# Interface mutations in an antibody Fv modelled against a DUF6894 protein

The target is a DUF6894 domain-containing protein from Aurantimonas, possibly a single domain of it: MARFFFNLHDGVDLPDNVGSEHSDMAGVRGEAVAFLTERVRGNLLDKKDHAAWLLSVTDESKNTVLTLTFSAALQVTSEGLGA

The starting binder is an antibody Fv with heavy and light variable domains: VH: DVQLQESGPGLVKPSQSLSLTCTVTGYSILSFRYLNWIRQFPGNKLEWMGYIYSSGNTYYNPSLKSRISITRDTSKNQFFLQLNSVTTEDTATYYCAIEDYGKSYWGQGTLVTVSA VL: DIVLTQSPTIMSVSPGEKVTLTCSASSSVSDDGLYWYQQKPGSSPKVWIYSASNLASGVPARFSGSGSGTSYSLTISSMEAEDAASYFCLQNYHRPWTFGGGTKLELK

Here is the predicted structure of the unmutated complex.
Amino acid sequence: MARFFFNLHDGVDLPDNVGSEHSDMAGVRGEAVAFLTERVRGNLLDKKDHAAWLLSVTDESKNTVLTLTFSAALQVTSEGLGA
Amino acid sequence: DVQLQESGPGLVKPSQSLSLTCTVTGYSILSFRYLNWIRQFPGNKLEWMGYIYSSGNTYYNPSLKSRISITRDTSKNQFFLQLNSVTTEDTATYYCAIEDYGKSYWGQGTLVTVSA
Amino acid sequence: DIVLTQSPTIMSVSPGEKVTLTCSASSSVSDDGLYWYQQKPGSSPKVWIYSASNLASGVPARFSGSGSGTSYSLTISSMEAEDAASYFCLQNYHRPWTFGGGTKLELK
Repeated sequence: MARFFFNLHDGVDLPDNVGSEHSDMAGVRGEAVAFLTERVRGNLLDKKDHAAWLLSVTDESKNTVLTLTFSAALQVTSEGLGA
Repeated sequence: DVQLQESGPGLVKPSQSLSLTCTVTGYSILSFRYLNWIRQFPGNKLEWMGYIYSSGNTYYNPSLKSRISITRDTSKNQFFLQLNSVTTEDTATYYCAIEDYGKSYWGQGTLVTVSA
Repeated sequence: DIVLTQSPTIMSVSPGEKVTLTCSASSSVSDDGLYWYQQKPGSSPKVWIYSASNLASGVPARFSGSGSGTSYSLTISSMEAEDAASYFCLQNYHRPWTFGGGTKLELK
């Protein structure tokens, strides 16, 4: 088991100073994807038309072991309801 | 904006289970990384009980390990504490709290008394 | 477990005086995980300083935090009546998260 830190940048740095323990990179990857997926749902539902995020996973020595980037833009059109 | 409110019984008998609900309003609980339960004993000592992380994984204080369970219901925007086999030493004010790199939201706290 | 020691338990300070509250850890803690909370009677704790030196929103500029490793402090440059409260340090670098025993700051 080793500790990994899931740092977020969404225009502002949001370091993770707590982290979580994982036995392999599959666990690290699974945690990173679950975190990003849930945050995307929360952010897009909270009145944001776009999101751009960098998730940087570091080990205890501050080496980056995984990065995920995500960007999305939401544009609402009114034509589906009127026609 | 974000508000947390604890709810549950204020009196629990020894050997029973303590169950508390934290209701969160203003934002989705999935937008926060660490959803905590913290208690404060008579005499003001604070103890971190555990948290549920945004992925759903839980982390508990080893002092409570076999007795504690933290869960959530994302559809109700709530998270829960269960503490089994309570004794009078579990009498405390219980807080639900979000603590994430300077973002801090605490409930008002609920006193739970364990008494025969 | 990391033990955080705050001494003294009670400190009385005159208005306008400089205040220094200390928090000592039993082993080294990352300053990123060192927090300070203010608590007044009847209220929940409020984050006051996060990551050792960053003031939480709404905290007056007379407060500052410093330290590293095993030794941390919270300083009030000039004591005001509203600063009378209990102050707790927290470390969240090692699980379990642990709090200091607190220092009650009183106005003389």

The site on the target comprises a loop from Leu14 to Gly19, strand residues including Arg3, Phe6, Ser20 and Glu21, and a helical face bearing Glu31, Phe35, Glu38 and Arg39. Numbering is sequential along each chain and follows no antibody scheme. Binder residues are marked heavy or light.

All structures and mutational effects described here come from computation, and none has been measured. Each mutant is built on, and compared with, the current lead, which at first is the starting Fv.

## 1. Heavy Y101F

Heavy Y101F is disfavored by the calculation. In the current lead, heavy Tyr101 of CDR-H3 rests against target Pro15. Phenylalanine keeps the ring and removes only the hydroxyl, which suggests that this polar group matters. The mutant has no reliable pose to show how, and the starting Fv is retained.

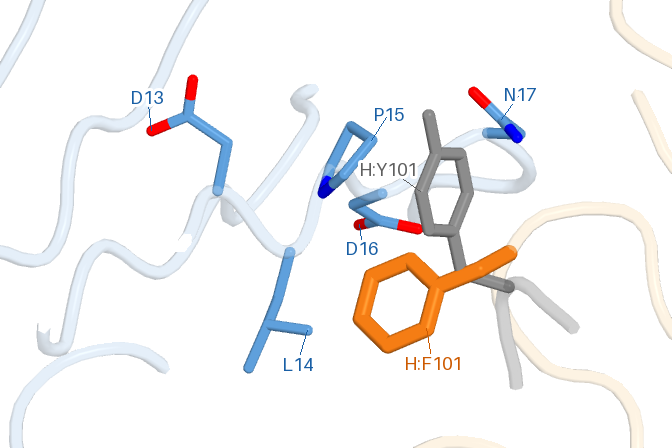
Heavy Y101F beside target Leu14, Pro15 and Asp16, with the old side chain gray, the new one orange and target residues blue. In every panel, a dashed line is a polar contact in that particular model; a bond that most other predictions lack is treated as absent in the text.

## 2. Light Y35E + H94R

Light Y35E + H94R is expected to reduce affinity. Both original residues are peripheral: light Tyr35 in CDR-L1 grazes target Asn17, and light His94 in CDR-L3 grazes target Arg3. An arginine near Arg3 could be repelled, and glutamate replaces an aromatic ring with a charge. The model leaves the mutant's position uncertain, so neither explanation can be checked.

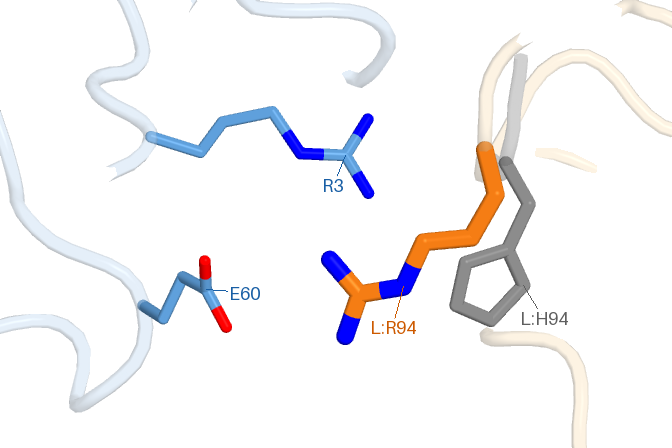
Light H94R, overlaid on the current lead's pose, with target Arg3 and Glu60.

## 3. Heavy K103S

The calculation disfavors heavy K103S. Heavy Lys103 in CDR-H3 has only a glancing contact with target Leu14, and serine removes its length and positive charge. So marginal a contact does not explain the result, and no dependable pose emerges for the mutant.

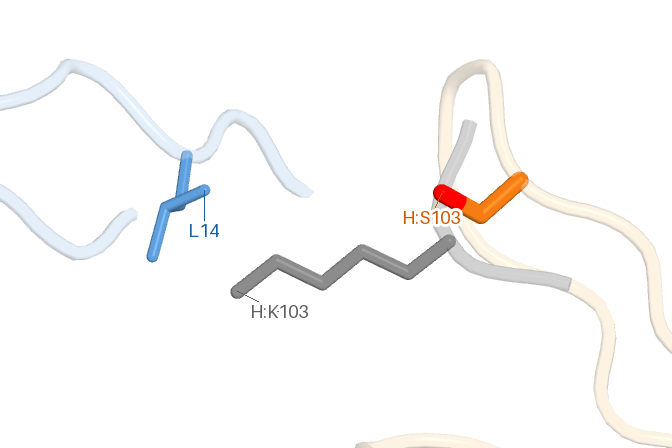
Heavy K103S next to target Leu14.

## 4. Light D32P + N92A

Lower affinity is predicted for light D32P + N92A. Both positions hydrogen-bond to target Asn17, light Asp32 of CDR-L1 through a backbone interaction and light Asn92 from CDR-L3. Proline restricts the backbone and lacks an amide hydrogen, while alanine has no polar side chain. Either could loosen the hold on Asn17, although the mutant cannot be placed with confidence.

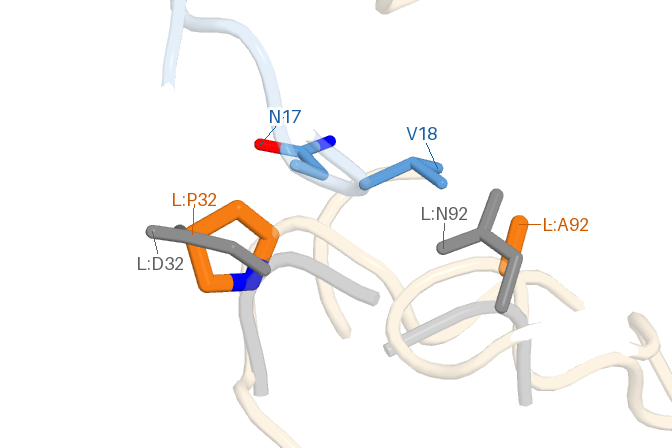
Light D32P + N92A with target Asn17 and Val18.

## 5. Light D32E + R95S

Light D32E + R95S also scores below the current lead. Light Arg95 in CDR-L3 forms a salt bridge with target Glu21 and a hydrogen bond to the Gly19 backbone, despite lying near the like charge of target Arg3. Serine would relieve that repulsion but could not replace the salt bridge. This is a plausible cost, though the pose is unresolved and the longer acid at light position 32 may contribute.

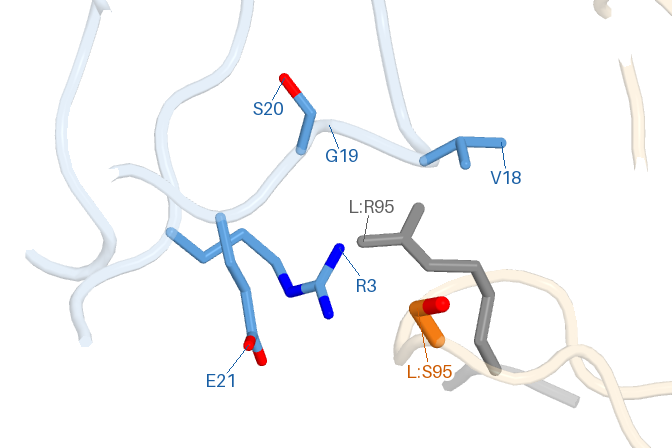
Light R95S with target Arg3, Gly19 and Glu21.

## 6. Light G33L + N92S

Light G33L + N92S is strongly disfavored by the calculation. Light Gly33 in CDR-L1 only brushes target Asn17, to which light Asn92 is hydrogen-bonded. Leucine may crowd this spot or disturb a loop conformation that needs glycine, and serine may be too short to keep the bond. With no trustworthy pose, both ideas remain inferences.

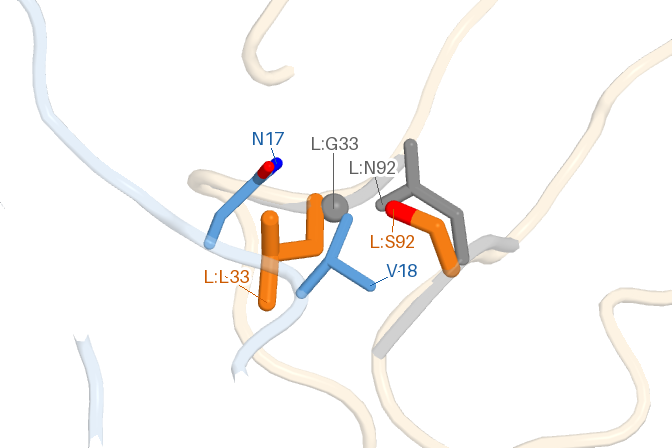
Light G33L + N92S, overlaid on the current lead's pose, with target Asn17 and Val18.

## 7. Heavy R33S + N57G

Heavy R33S + N57G is expected to weaken binding. Heavy Arg33 in CDR-H1 hydrogen-bonds to the target backbone at Phe6, Leu14 and Pro15, and lies against Leu14, Asp16 and Phe35. Heavy Asn57 in CDR-H2 hydrogen-bonds to target Glu31. Serine and glycine are probably too small to reproduce these interactions, and the mutant adopts no well-defined pose.

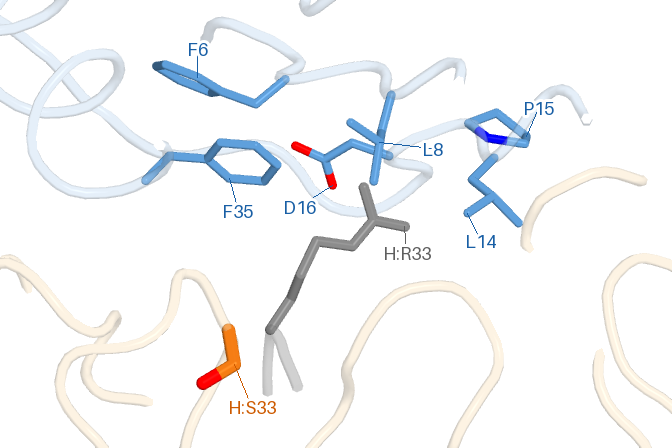
Heavy R33S with target Phe6, Leu14, Pro15, Asp16 and Phe35.

## 8. Heavy R33M + Y101F

A large loss of affinity is predicted for heavy R33M + Y101F. Methionine retains much of arginine's length but not the guanidinium group that can donate hydrogen bonds to the target backbone. Because Y101F alone is less damaging, R33M appears to add a cost of its own. Again the pose is uncertain, and the starting Fv remains the current lead.

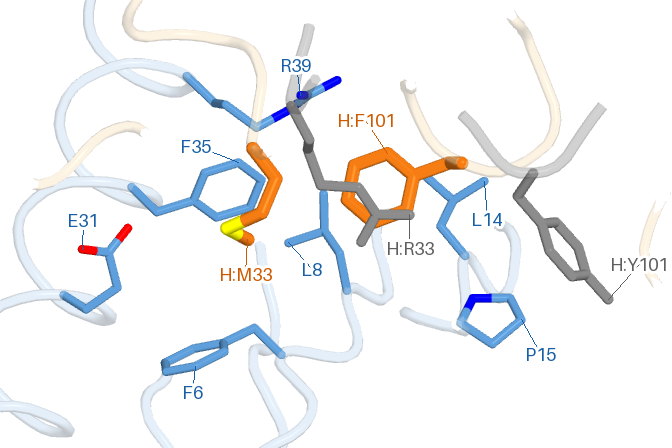
Heavy R33M + Y101F with target Phe6, Leu14, Pro15, Phe35 and Arg39.

## 9. Heavy Y34H

Heavy Y34H is favored by the calculation and becomes the current lead. Heavy Tyr34 in CDR-H1 hydrogen-bonds to target Asp16 and packs against Val18. Histidine keeps the Val18 contact but bonds instead to the Gly19 backbone.

The pose shifts as well. Heavy Arg33 gives up its backbone hydrogen bonds and settles against target Phe6, while heavy Tyr27 bonds to target Asn43 and heavy Ser31 to the Glu38 backbone. The smaller ring seems to let the Fv sit differently on the loop, so the benefit may extend well beyond the new local bond.

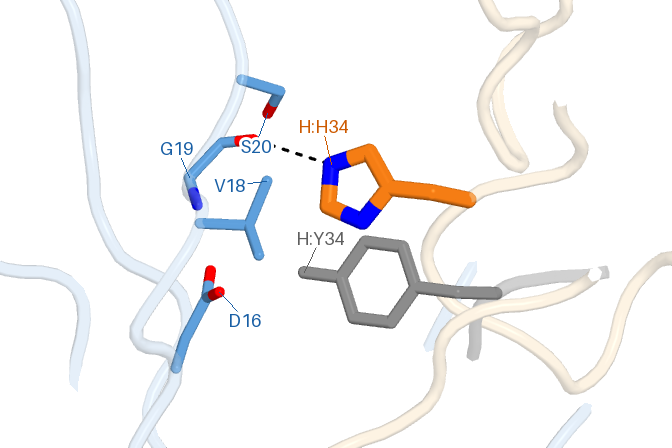
Heavy Y34H with target Asp16, Val18 and Gly19.

## 10. Heavy L30A + Y53T

Heavy L30A + Y53T is expected to enhance affinity, and both mutations are carried forward. In CDR-H1, heavy Ala30 packs against target Glu38 as leucine does. In CDR-H2, heavy Tyr53 lies on target Ser20 and His22 and bonds to the Glu21 backbone, whereas threonine hydrogen-bonds to Glu31 on the helix.

Heavy Asn57 takes over the bond to the Glu21 backbone. Heavy Ser31 trades its Glu38 backbone bond for packing, and the link from heavy Tyr27 to Asn43 disappears. A short hydroxyl side chain plausibly suits the carboxylate of Glu31, but the two mutations are not assessed separately.

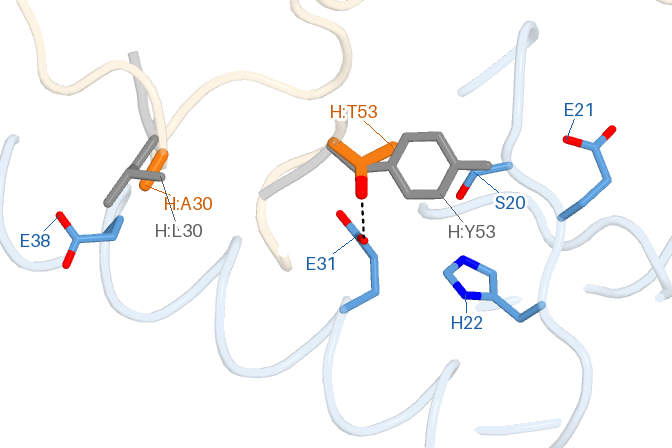
Heavy L30A + Y53T with target Ser20, Glu21, His22, Glu31 and Glu38.

## 11. Light D32K + S51Y

The calculation favors light D32K + S51Y, which becomes the current lead. Light Lys32 packs against target Asn17 just as aspartate does, and light Tyr51 in CDR-L2 skims Pro15 and Asn17, where serine skims only Asn17. Elsewhere, heavy Tyr51 gains a hydrogen bond to the target Gly19 backbone and heavy Asn57 gains one to His22. Reversing the charge may suit a loop that carries Asp16, but no new salt bridge appears and the local contacts explain little.

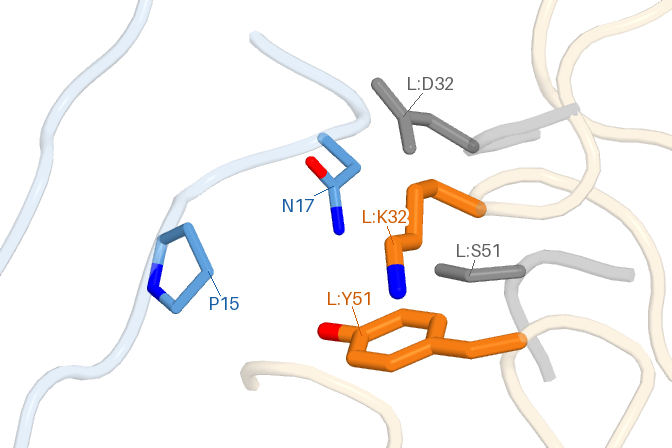
Light D32K + S51Y with target Pro15 and Asn17.

## 12. Heavy S55T + light Y93F

Heavy S55T + light Y93F is disfavored. Heavy Thr55 in CDR-H2 keeps serine's hydrogen bonds and packing with target Glu31, and light Phe93 in CDR-L3 keeps tyrosine's backbone bond to Arg3. The losses fall on neighbors: heavy Ser54 leaves target Ala34, and light Arg95 no longer packs against Val18. An added methyl or a missing hydroxyl may be enough to disturb a close fit.

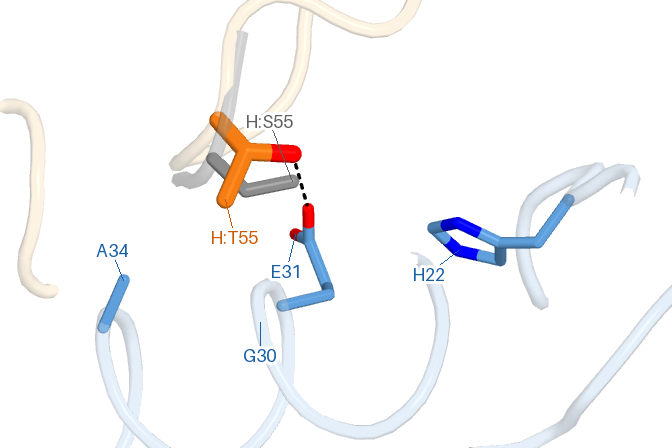
Heavy S55T with target His22, Gly30, Glu31 and Ala34.

## 13. Heavy Y101H + light Y93V

Heavy Y101H + light Y93V is expected to reduce affinity sharply. In the current lead, heavy Tyr101 bonds to the target Phe6 backbone and nestles among Leu8, Leu14, Pro15, Asp16, Phe35 and Arg39. Histidine keeps the bond but loses Leu8, Pro15 and Arg39. Light Val93 loses the backbone bond to Arg3 and merely grazes Asn17.

Hydrogen bonds to target Glu38, Arg39 and Gly19 also vanish, and new contacts from heavy Tyr51 and light Lys32 do not compensate. Taken with Y101F, this suggests that the pocket prefers both tyrosine's size and its hydroxyl, although Y93V may share the cost.

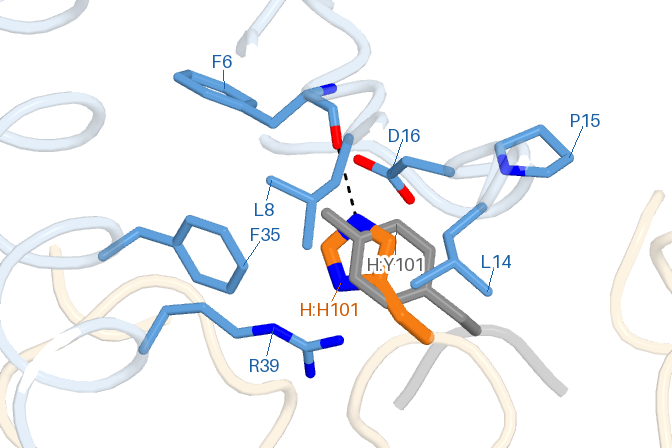
Heavy Y101H with target Phe6, Leu8, Leu14, Pro15, Phe35 and Arg39.

## 14. Heavy Y59N + light W97Q

Higher affinity is predicted for heavy Y59N + light W97Q, and the pair enters the current lead. Heavy Tyr59 in CDR-H2 simply packs against target Glu21, whereas asparagine hydrogen-bonds to it, a natural match of amide and acid. Light Gln97 in CDR-L3 retains little of tryptophan's contact with target Val18.

Light Tyr93 gains packing against target Phe5, while heavy Asn57 loses its His22 bond and light Arg95 its packing on Val18. The new Glu21 bond may outweigh these losses, or removing the bulky indole may itself ease the fit.

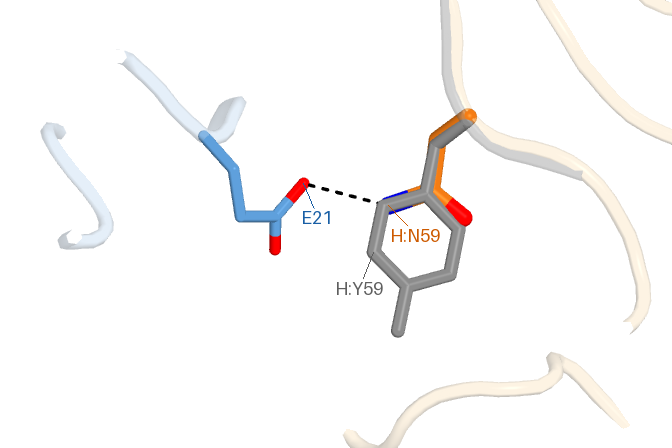
Heavy Y59N beside target Glu21.

## 15. Heavy D100S + light Y93R

Heavy D100S + light Y93R is disfavored by the calculation. Heavy Asp100 in CDR-H3 forms a salt bridge with target Arg39; serine makes no lasting contact, and heavy Tyr101 also loses touch with Arg39. Light Arg93 preserves the contacts with Arg3 and Phe5 and adds Asn17, while light Asn92 gains packing against Val18. The lost salt bridge is a likely cost, though extra positive charge near Arg3 could also contribute.

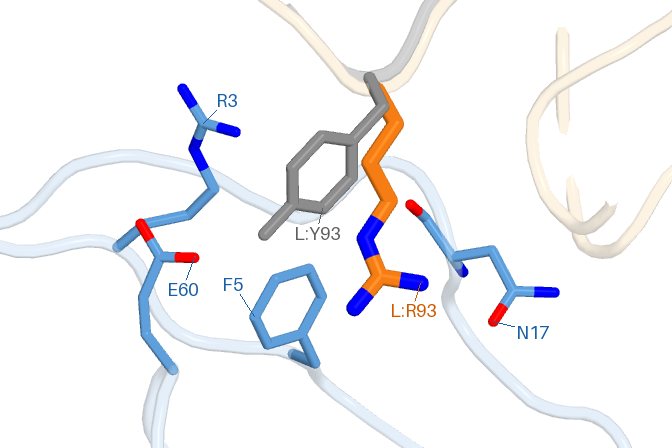
Light Y93R with target Arg3, Phe5, Asn17 and Glu60.

## 16. Heavy R33M + light R95K

The calculation strongly disfavors heavy R33M + light R95K. Heavy Arg33 now forms salt bridges with target Asp16 and Glu31 while packing against Phe6 and Phe35, and methionine preserves only the packing. Light Lys95 keeps the Glu21 salt bridge but loses arginine's contact with Arg3 and its bonds to the Val18 and Gly19 backbone.

Heavy Ser28 and Tyr51 also lose hydrogen bonds, to target Glu38 and Glu21 respectively, though heavy Thr53 gains packing on Glu31. The contacts suggest that neither length nor charge alone replaces a guanidinium group, which can engage several acceptors at once.

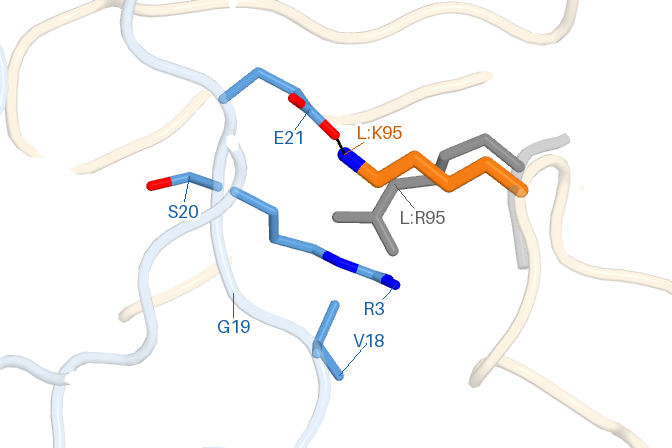
Light R95K with target Arg3, Val18, Gly19 and Glu21.

## The resulting design and the preferences of the site

The best design is mutant 14, which carries heavy L30A + Y34H + Y53T + Y59N and light D32K + S51Y + W97Q. The calculation favors it strongly over the starting Fv and models its interface with confidence.

Its sequence is: VH: DVQLQESGPGLVKPSQSLSLTCTVTGYSIASFRHLNWIRQFPGNKLEWMGYITSSGNTNYNPSLKSRISITRDTSKNQFFLQLNSVTTEDTATYYCAIEDYGKSYWGQGTLVTVSA VL: DIVLTQSPTIMSVSPGEKVTLTCSASSSVSDKGLYWYQQKPGSSPKVWIYYASNLASGVPARFSGSGSGTSYSLTISSMEAEDAASYFCLQNYHRPQTFGGGTKLELK

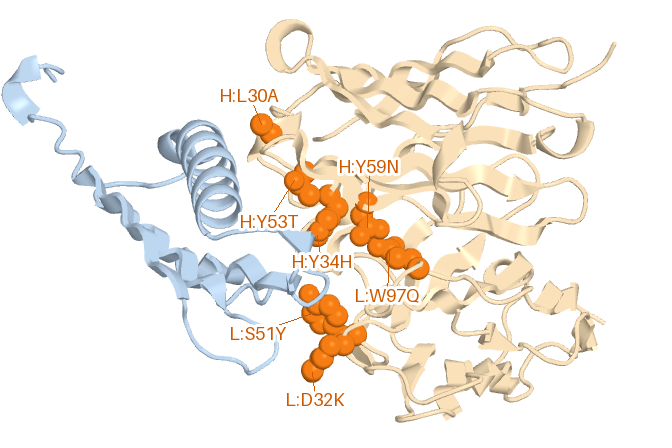
The final complex, with the target pale blue, the binder pale orange and side chains that differ from the start as orange spheres.

The predictions favor an interface built around tyrosine at heavy 101, filling the pocket by target Phe6, Leu8 and Phe35, and arginine at heavy 33, bridging Asp16 and Glu31. They also favor arginine at light 95 for Glu21 and the adjoining backbone, and aspartate at heavy 100 opposite Arg39.

Around these anchors, the preferred side chains are mostly compact and polar: histidine at heavy 34 for the Gly19 backbone, threonine and serine at heavy 53 and 55 for Glu31, and asparagine at heavy 59 for Glu21. Heavy Tyr51 adds bonds to Gly19 and Glu21, light Tyr93 holds Arg3 and Phe5, and light Lys32 and Tyr51 flank Asn17. Except for heavy His34 and Tyr101, these preferences rest on paired mutations or modelled contacts alone.

The calculations argue against replacing either anchoring arginine, removing the acid opposite Arg39, or altering heavy Tyr101, even conservatively. They also counsel caution over shortening heavy Lys103, adding bulk at light Gly33, or stripping polar groups from around target Asn17.